# Tracing mutations in a minibinder against a ChrR-like cupin

The target was a ChrR-like cupin domain-containing protein from Roseobacteraceae.

Target sequence: MTILKTSCRSFLPMLIAVGLLAQPVSADSHVGNAAVALADAVFQPFGDTPIEIAVLNGNPQTGPSAVLLKFPPNFPGAMHTHTHGYHAVVISGGSKHWIAGQSEEDVPLQRPGDYWYQIGGEAHQDSFPTDVPTIIYVQFEGPLDVEPAE

Starting minibinder sequence: DEDVELSVYFYKVKGKDKMFVVEKKGKNVSQYLFDLENGEPSDEEIEKMVEEAEPEYFKALELI

Structure prediction before any mutation:
Amino acid sequence: MTILKTSCRSFLPMLIAVGLLAQPVSADSHVGNAAVALADAVFQPFGDTPIEIAVLNGNPQTGPSAVLLKFPPNFPGAMHTHTHGYHAVVISGGSKHWIAGQSEEDVPLQRPGDYWYQIGGEAHQDSFPTDVPTIIYVQFEGPLDVEPAE
Amino acid sequence: DEDVELSVYFYKVKGKDKMFVVEKKGKNVSQYLFDLENGEPSDEEIEKMVEEAEPEYFKALELI
Repeated sequence: MTILKTSCRSFLPMLIAVGLLAQPVSADSHVGNAAVALADAVFQPFGDTPIEIAVLNGNPQTGPSAVLLKFPPNFPGAMHTHTHGYHAVVISGGSKHWIAGQSEEDVPLQRPGDYWYQIGGEAHQDSFPTDVPTIIYVQFEGPLDVEPAE
Repeated sequence: DEDVELSVYFYKVKGKDKMFVVEKKGKNVSQYLFDLENGEPSDEEIEKMVEEAEPEYFKALELI
């Protein structure tokens, strides 16, 4: 048994916690004009998980949205489906993405600037095999849902 | 599929210490969430905690 440990301290530099949070969060599913510098993006824990999310536009619970997702180092995902598709671009770190019938070894490591699209209804899986956190820009085409798959 | 790999993550949510464990056994992925009261467990304690727990599927972790 191999144990890989990561301490995901909230090392958002605590230096910016004071007075720099100008955070209008859209309360509904509307997508509108927005501009967010990456350094100013506000990552929050996604529920009780080690994944963090910064919503840039829209609301992923209710409609189309654009977000940044931050994954811990070496985070493995599970096979699953979404009803709606998404566009993704690696911002920093690295990721692997594969569909049912492939394996992690079959696909290349995606690097910052690399793009992929995942259609809705197709089983797929992701991993983030880097020693640093990975940030992905994602544009969801509709409300986010998840079902386990094989 | 003989190899078991634990990916262990220590973090805080709302000031509470958490440990999230992803167990990879071949292609099978199992997920566990623990609240910690007494600091980070040793490797042996983590293995025991995972063996005694029931796995959960955290839909929110599969955002993409």

All structures described here, and all gains, losses and neutral effects, were computational estimates rather than measurements.

## 1. Y11I

The predicted effect of Y11I on affinity was neutral. In the binder's first strand, Y11 had rested against target C8, T49 and P50 and hydrogen-bonded to the backbone of target D48. Isoleucine kept the packing without the bond, which suggested that the bond was dispensable here. The starting sequence remained the working design.

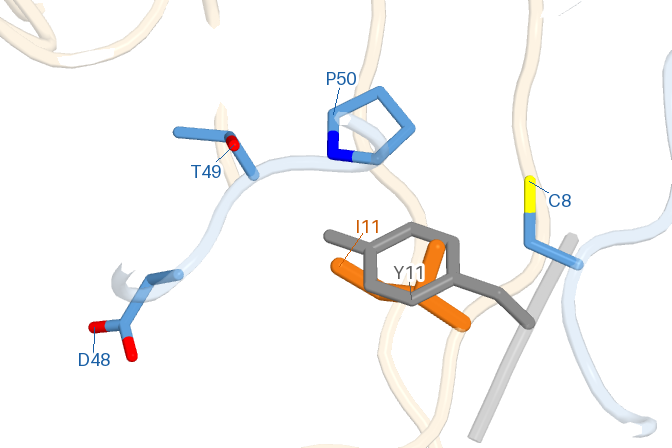
Y11I beside target C8, D48, T49 and P50, with the old side chain in gray, the new one in orange and target residues in blue. Throughout, dashed lines are the polar contacts of just the one model drawn; some don't hold up in repeat predictions, and the text doesn't count them.

## 2. Y9N

By the model's reckoning, the Y9N variant bound about as well as the working design. Binder Y9, also in the first strand, had contacted target T6, C8, P72 and F75 and hydrogen-bonded to the backbone from P73 to F75. Asparagine only grazed target N74 and P76. However, the binder shifted and its Y11 reached target P72 and F75, perhaps compensating. The mutation was not kept.

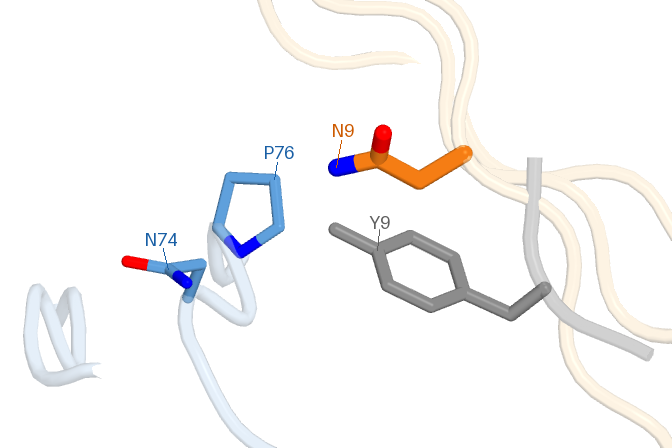
Y9N near target N74 and P76, with the old binder laid onto the new pose.

## 3. L6Q

The modelled interface after L6Q was plausibly as stable as before. Binder L6 had joined the first strand to the target's N-terminus, touching M1 and I3 and forming backbone hydrogen bonds with T2 and L4. Glutamine made no lasting contact, and the binder repositioned. New packing by binder Y9 and Y11 around target P72, F75 and P76 may have offset the loss. The working design stayed unchanged.

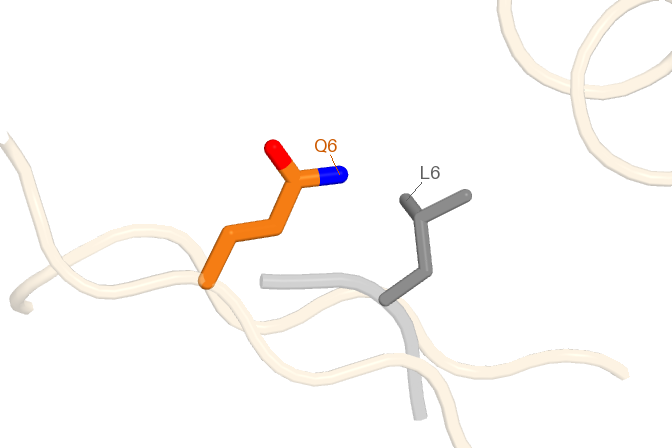
L6Q, with the old binder laid onto the new pose.

## 4. Y9F

The computed effect of Y9F on affinity was beneficial. Removing the hydroxyl cost this first-strand residue its hydrogen bonds to the target backbone, but the ring now lay among target T6, P50, P72, N74, F75 and P76. This proline-rich, largely nonpolar patch seemed to suit a plain aromatic ring better than the more polar tyrosine or asparagine. Y9F entered the working design.

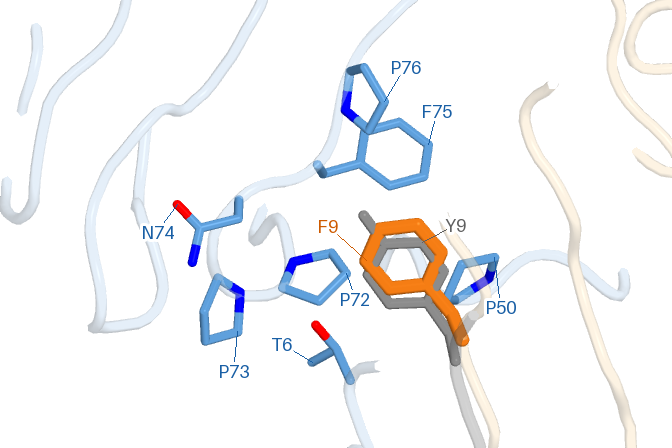
Y9F among target T6, P50 and P72 through P76.

## 5. A60H

The A60H variant was predicted to be as good a binder as the working design. In the binder's C-terminal loop, alanine had only brushed target D48 and T49. Histidine extended that light contact to target F46 and G47 without settling firmly against them, so its larger ring apparently added little. Alanine was retained.

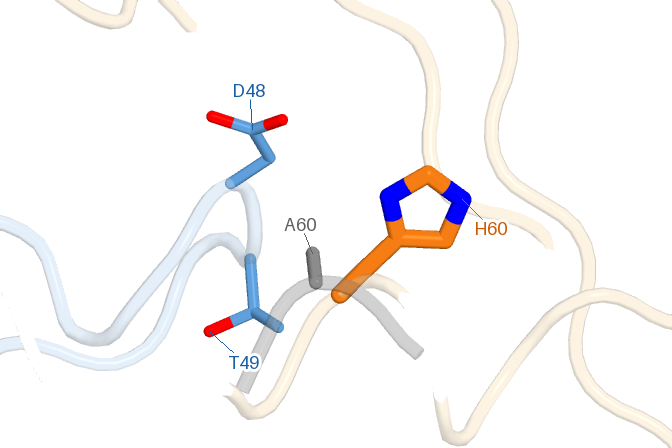
A60H beside target D48 and T49.

## 6. I64L

After I64L, the interface was predicted to be far more stable. The binder's last residue had occupied a target pocket in the starting model, but in the working design carrying Y9F it lay against only target F46. Leucine sat inside the pocket, among target L69, F71, Y86, W116, F128, I136 and V138, while its backbone hydrogen-bonded to H82, Y86 and H124.

Leucine branches farther from the backbone than its isomer isoleucine, so shape probably helped it satisfy both the greasy lining and the polar groups. I64L joined Y9F in the working design.

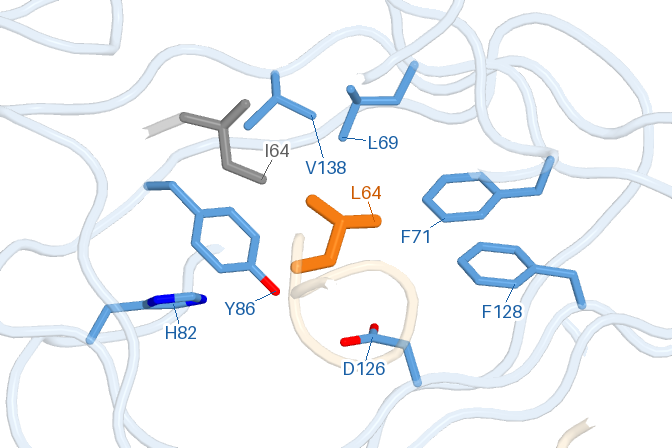
I64L among target L69, F71, H82, Y86, D126, F128 and V138, with the old binder laid onto the new pose.

## 7. V29G

The expected effect of V29G on affinity was strongly detrimental. Valine, in the binder's third strand, had made only glancing contact with target A78. Glycine lost that, the pose changed, and binder K59 and A60 lost their packing against the target. Because valine favors strands and glycine makes them more flexible, weakened support within the binder was a plausible cause. The mutation was discarded.

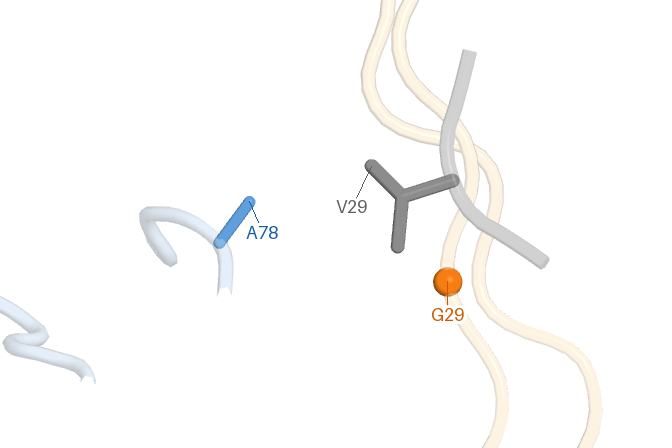
V29G near target A78.

## 8. K59Y

By the model's reckoning, K59Y made a weaker binder than the working design. Lysine in the binder's C-terminal loop had lain against target F46 and V146, a reminder that its long hydrocarbon stem can serve as a packing surface. Tyrosine merely skimmed target T49, and binder L61 lost its backbone hydrogen bond to target A78. The rigid ring perhaps could not follow the same path, and lysine stayed.

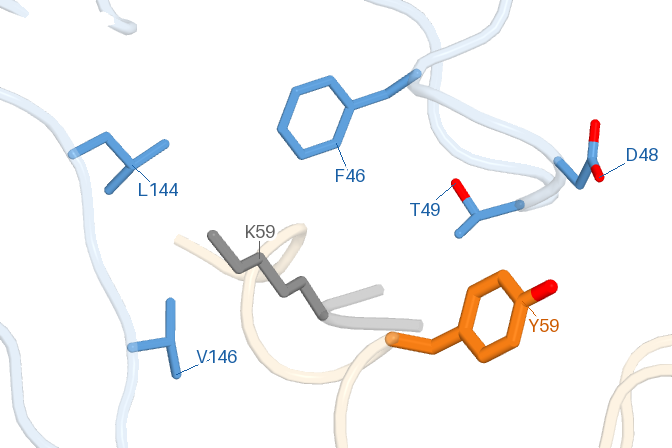
K59Y with target F46, D48, T49, L144 and V146.

## 9. F58Y

The computed interface after F58Y was much less stable. Either ring at this binder loop position touched target T49, but with tyrosine the binder moved, breaking contacts from its K59, A60 and L61 to target F46, T49 and F75, respectively. Accommodating the added hydroxyl may have displaced the loop, although the ring's own contact did not reveal why. Phenylalanine was kept.

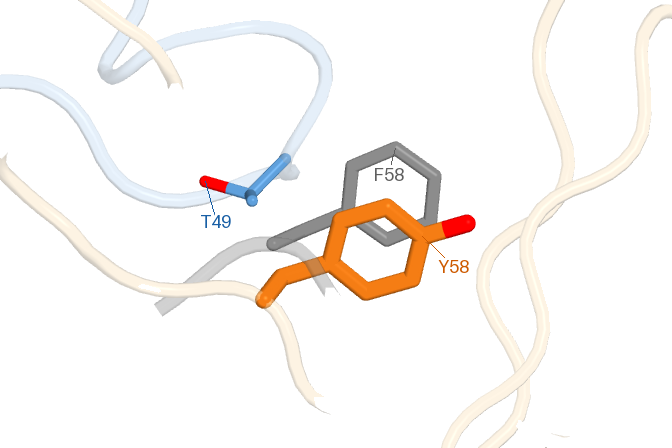
F58Y beside target T49.

## 10. Y11W

The predicted effect of Y11W on affinity was severely detrimental. Tryptophan preserved this first-strand site's packing against target C8, D48, T49 and P50 but lost the hydrogen bond to the D48 backbone. Isoleucine had lost that bond harmlessly in the starting design, so bulk was the likelier problem. Consistent with a wider disturbance, binder L33 parted from target D48 and binder K59 from target F46. The variant was set aside.

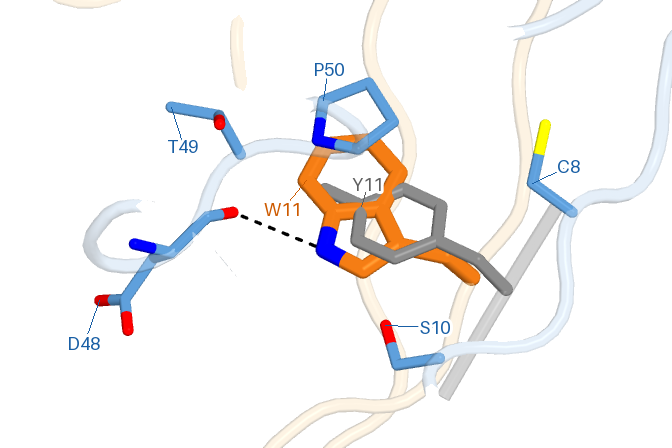
Y11W with target C8, S10, D48, T49 and P50.

## 11. L64D

The L64D variant was computed to bind far more weakly than the working design. The binder's terminal residue gave up both its pocket packing and its backbone hydrogen bonds to target H82, Y86 and H124, and the binder settled differently. Burying a charged side chain among aromatic and aliphatic residues is costly, which probably kept aspartate out. Leucine remained.

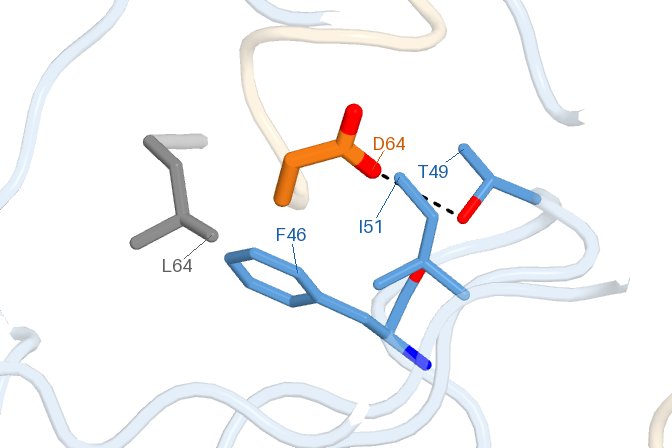
L64D near target F46, T49 and I51, with the old binder laid onto the new pose.

## 12. F10L

With F10L, the modelled interface was far less stable. Leucine maintained the backbone hydrogen bonds from the binder's first strand to target T6 and C8, but lost the ring's contact with target K5. Binder K59 and L61 also lost contacts. Strand pairing alone therefore seemed insufficient, and the broad aromatic face may have both covered K5 and helped position the binder. The mutation was dropped.

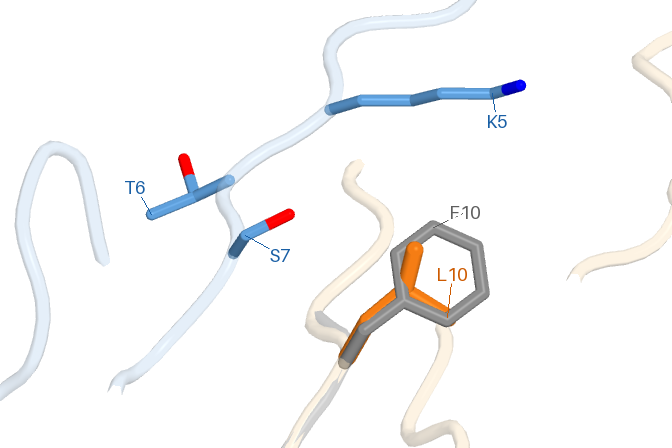
F10L alongside target K5, S7 and T6.

## 13. F9Y

The expected effect of F9Y on affinity was detrimental. Restoring the original tyrosine to the first strand recovered a hydrogen bond to the backbone of target N74, but sacrificed packing against target P50 and N74. Binder F58 and K59 also lost contacts. This reversal supported the preference for phenylalanine, now with L64 present, and illustrated that an added hydrogen bond need not help. F9 stayed.

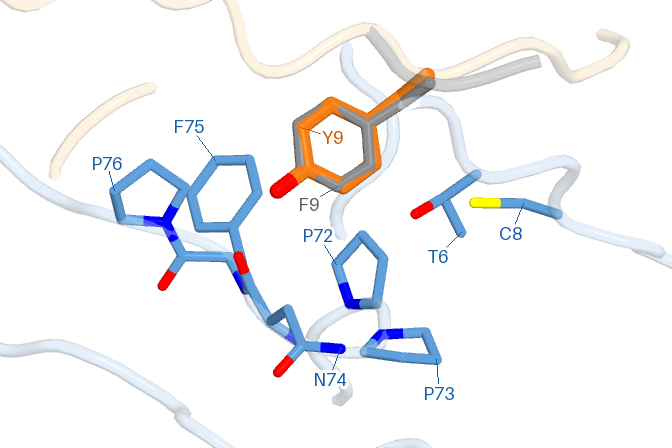
F9Y among target T6, C8 and P72 through P76.

## 14. V13Y

By the model's reckoning, V13Y gave a much weaker binder than the working design. Valine in the binder's first strand had touched target P45 and D48. Tyrosine kept both and added target G47, while binder Y11 gained a hydrogen bond to target D48. These contacts did not explain the decline, and the mutation was not carried forward.

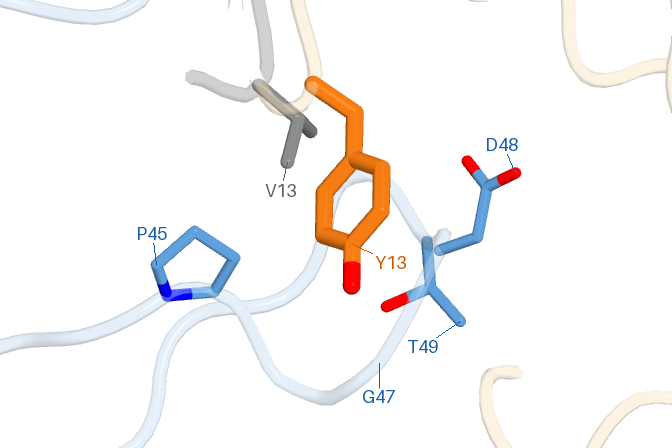
V13Y beside target P45, G47, D48 and T49.

## 15. F20M

The interface after F20M was predicted to be much less stable. From the binder's second strand, phenylalanine had met target P50 and F75. Methionine reached those and T49 too, but the binder changed position and its K59 left target F46 and V146. A flat, rigid ring may have braced this region in a way that a flexible chain could not. F20 was retained.

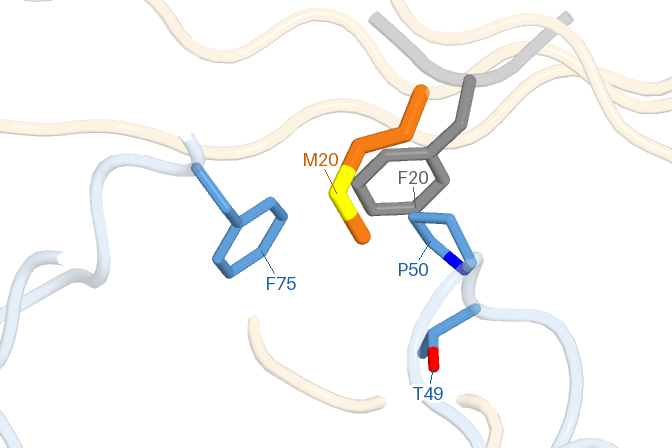
F20M with target T49, P50 and F75.

## 16. E62Y

The computed effect of E62Y on affinity was beneficial. Glutamate in the binder's C-terminal loop had contacted target H80 and V146, with a hydrogen bond from its backbone to H80. Tyrosine preserved these interactions and also lay against target A78 and P148, probably covering this mostly nonpolar surface better than a carboxylate could. Elsewhere, binder E40 gained a hydrogen bond to target S7. E62Y was added to the working design.

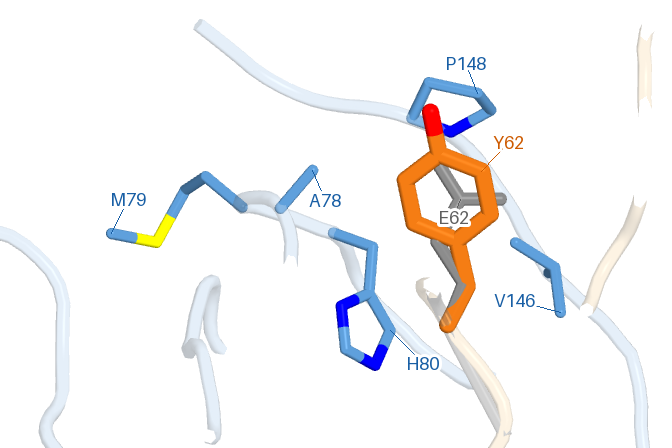
E62Y among target A78, M79, H80, V146 and P148.

## 17. L61A

The L61A variant was predicted to bind far more weakly than the working design. Leucine in the binder's C-terminal loop had stretched along target F75 to A78 and shared a backbone hydrogen bond with A78. Alanine kept only the F75 contact, and neighboring binder Y62 lost touch with target P148. The larger side chain apparently helped hold the backbone in place as well as burying surface. Leucine was kept.

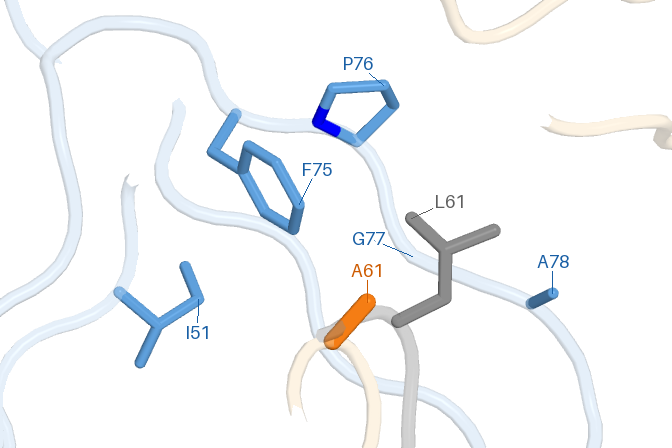
L61A with target I51 and F75 through A78.

## 18. L33P

The modelled interface after L33P was far less stable. Leucine in the binder's third strand had rested against target D48. Proline lost that contact, as did binder V13. Proline restricts the backbone and lacks the amide hydrogen used in strand pairing, so distortion of the binder's sheet was a reasonable explanation. The mutation was not adopted.

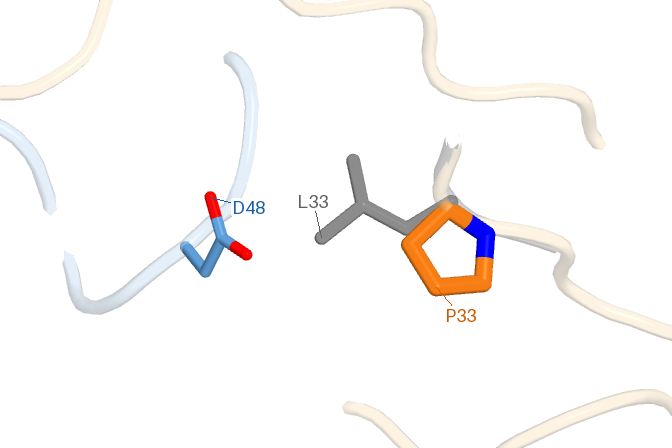
L33P near target D48.

## The final design

The best design overall carried Y9F, E62Y and I64L. It was predicted to bind far better than the starting minibinder, and its interface was modelled with confidence.

Final sequence: DEDVELSVFFYKVKGKDKMFVVEKKGKNVSQYLFDLENGEPSDEEIEKMVEEAEPEYFKALYLL

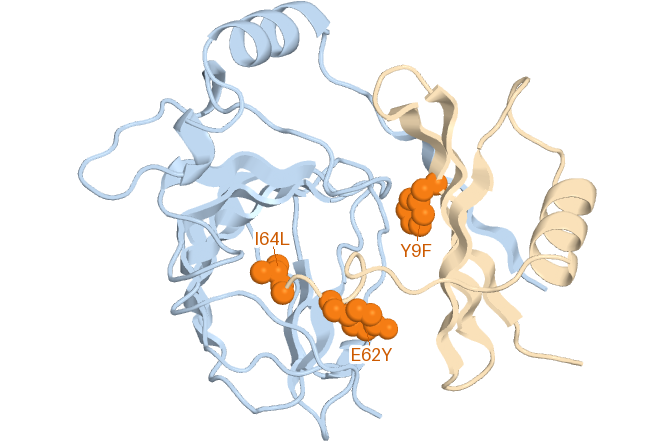
The whole final complex, with the target in pale blue, the binder in pale orange and the side chains changed by Y9F, E62Y and I64L as orange spheres.

## What this target wanted from a binder

The predictions favored a binder that paired its first strand with the target's N-terminal strand and tucked its C-terminus into the target's pocket. Leucine at binder position 64 gave the largest gain, combining hydrophobic burial with backbone hydrogen bonds to target Y86 and nearby histidines. Leading into it, the preferred binder loop had F58 against target T49, a long, flexible K59 against target F46 and V146, a sizeable aliphatic L61 along target F75 to A78, and an aromatic Y62 reaching target P148.

In the binder's sheet, the predictions favored phenylalanine at positions 9 and 20, facing target P50 and F75, and at position 10, against target K5. They also favored keeping the strand-compatible binder residues V29 and L33, despite their modest contacts. Binder positions 6, 11 and 60 each tolerated a substitution in early designs, without benefit.

The changes to avoid, according to the predictions, were a negatively charged side chain at the pocket, hydroxyls on the rings at binder positions 9 and 58, bulkier aromatics at 11, 13 and 59, loss of the rings at 10 and 20, trimming of L61, and glycine or proline in the third strand.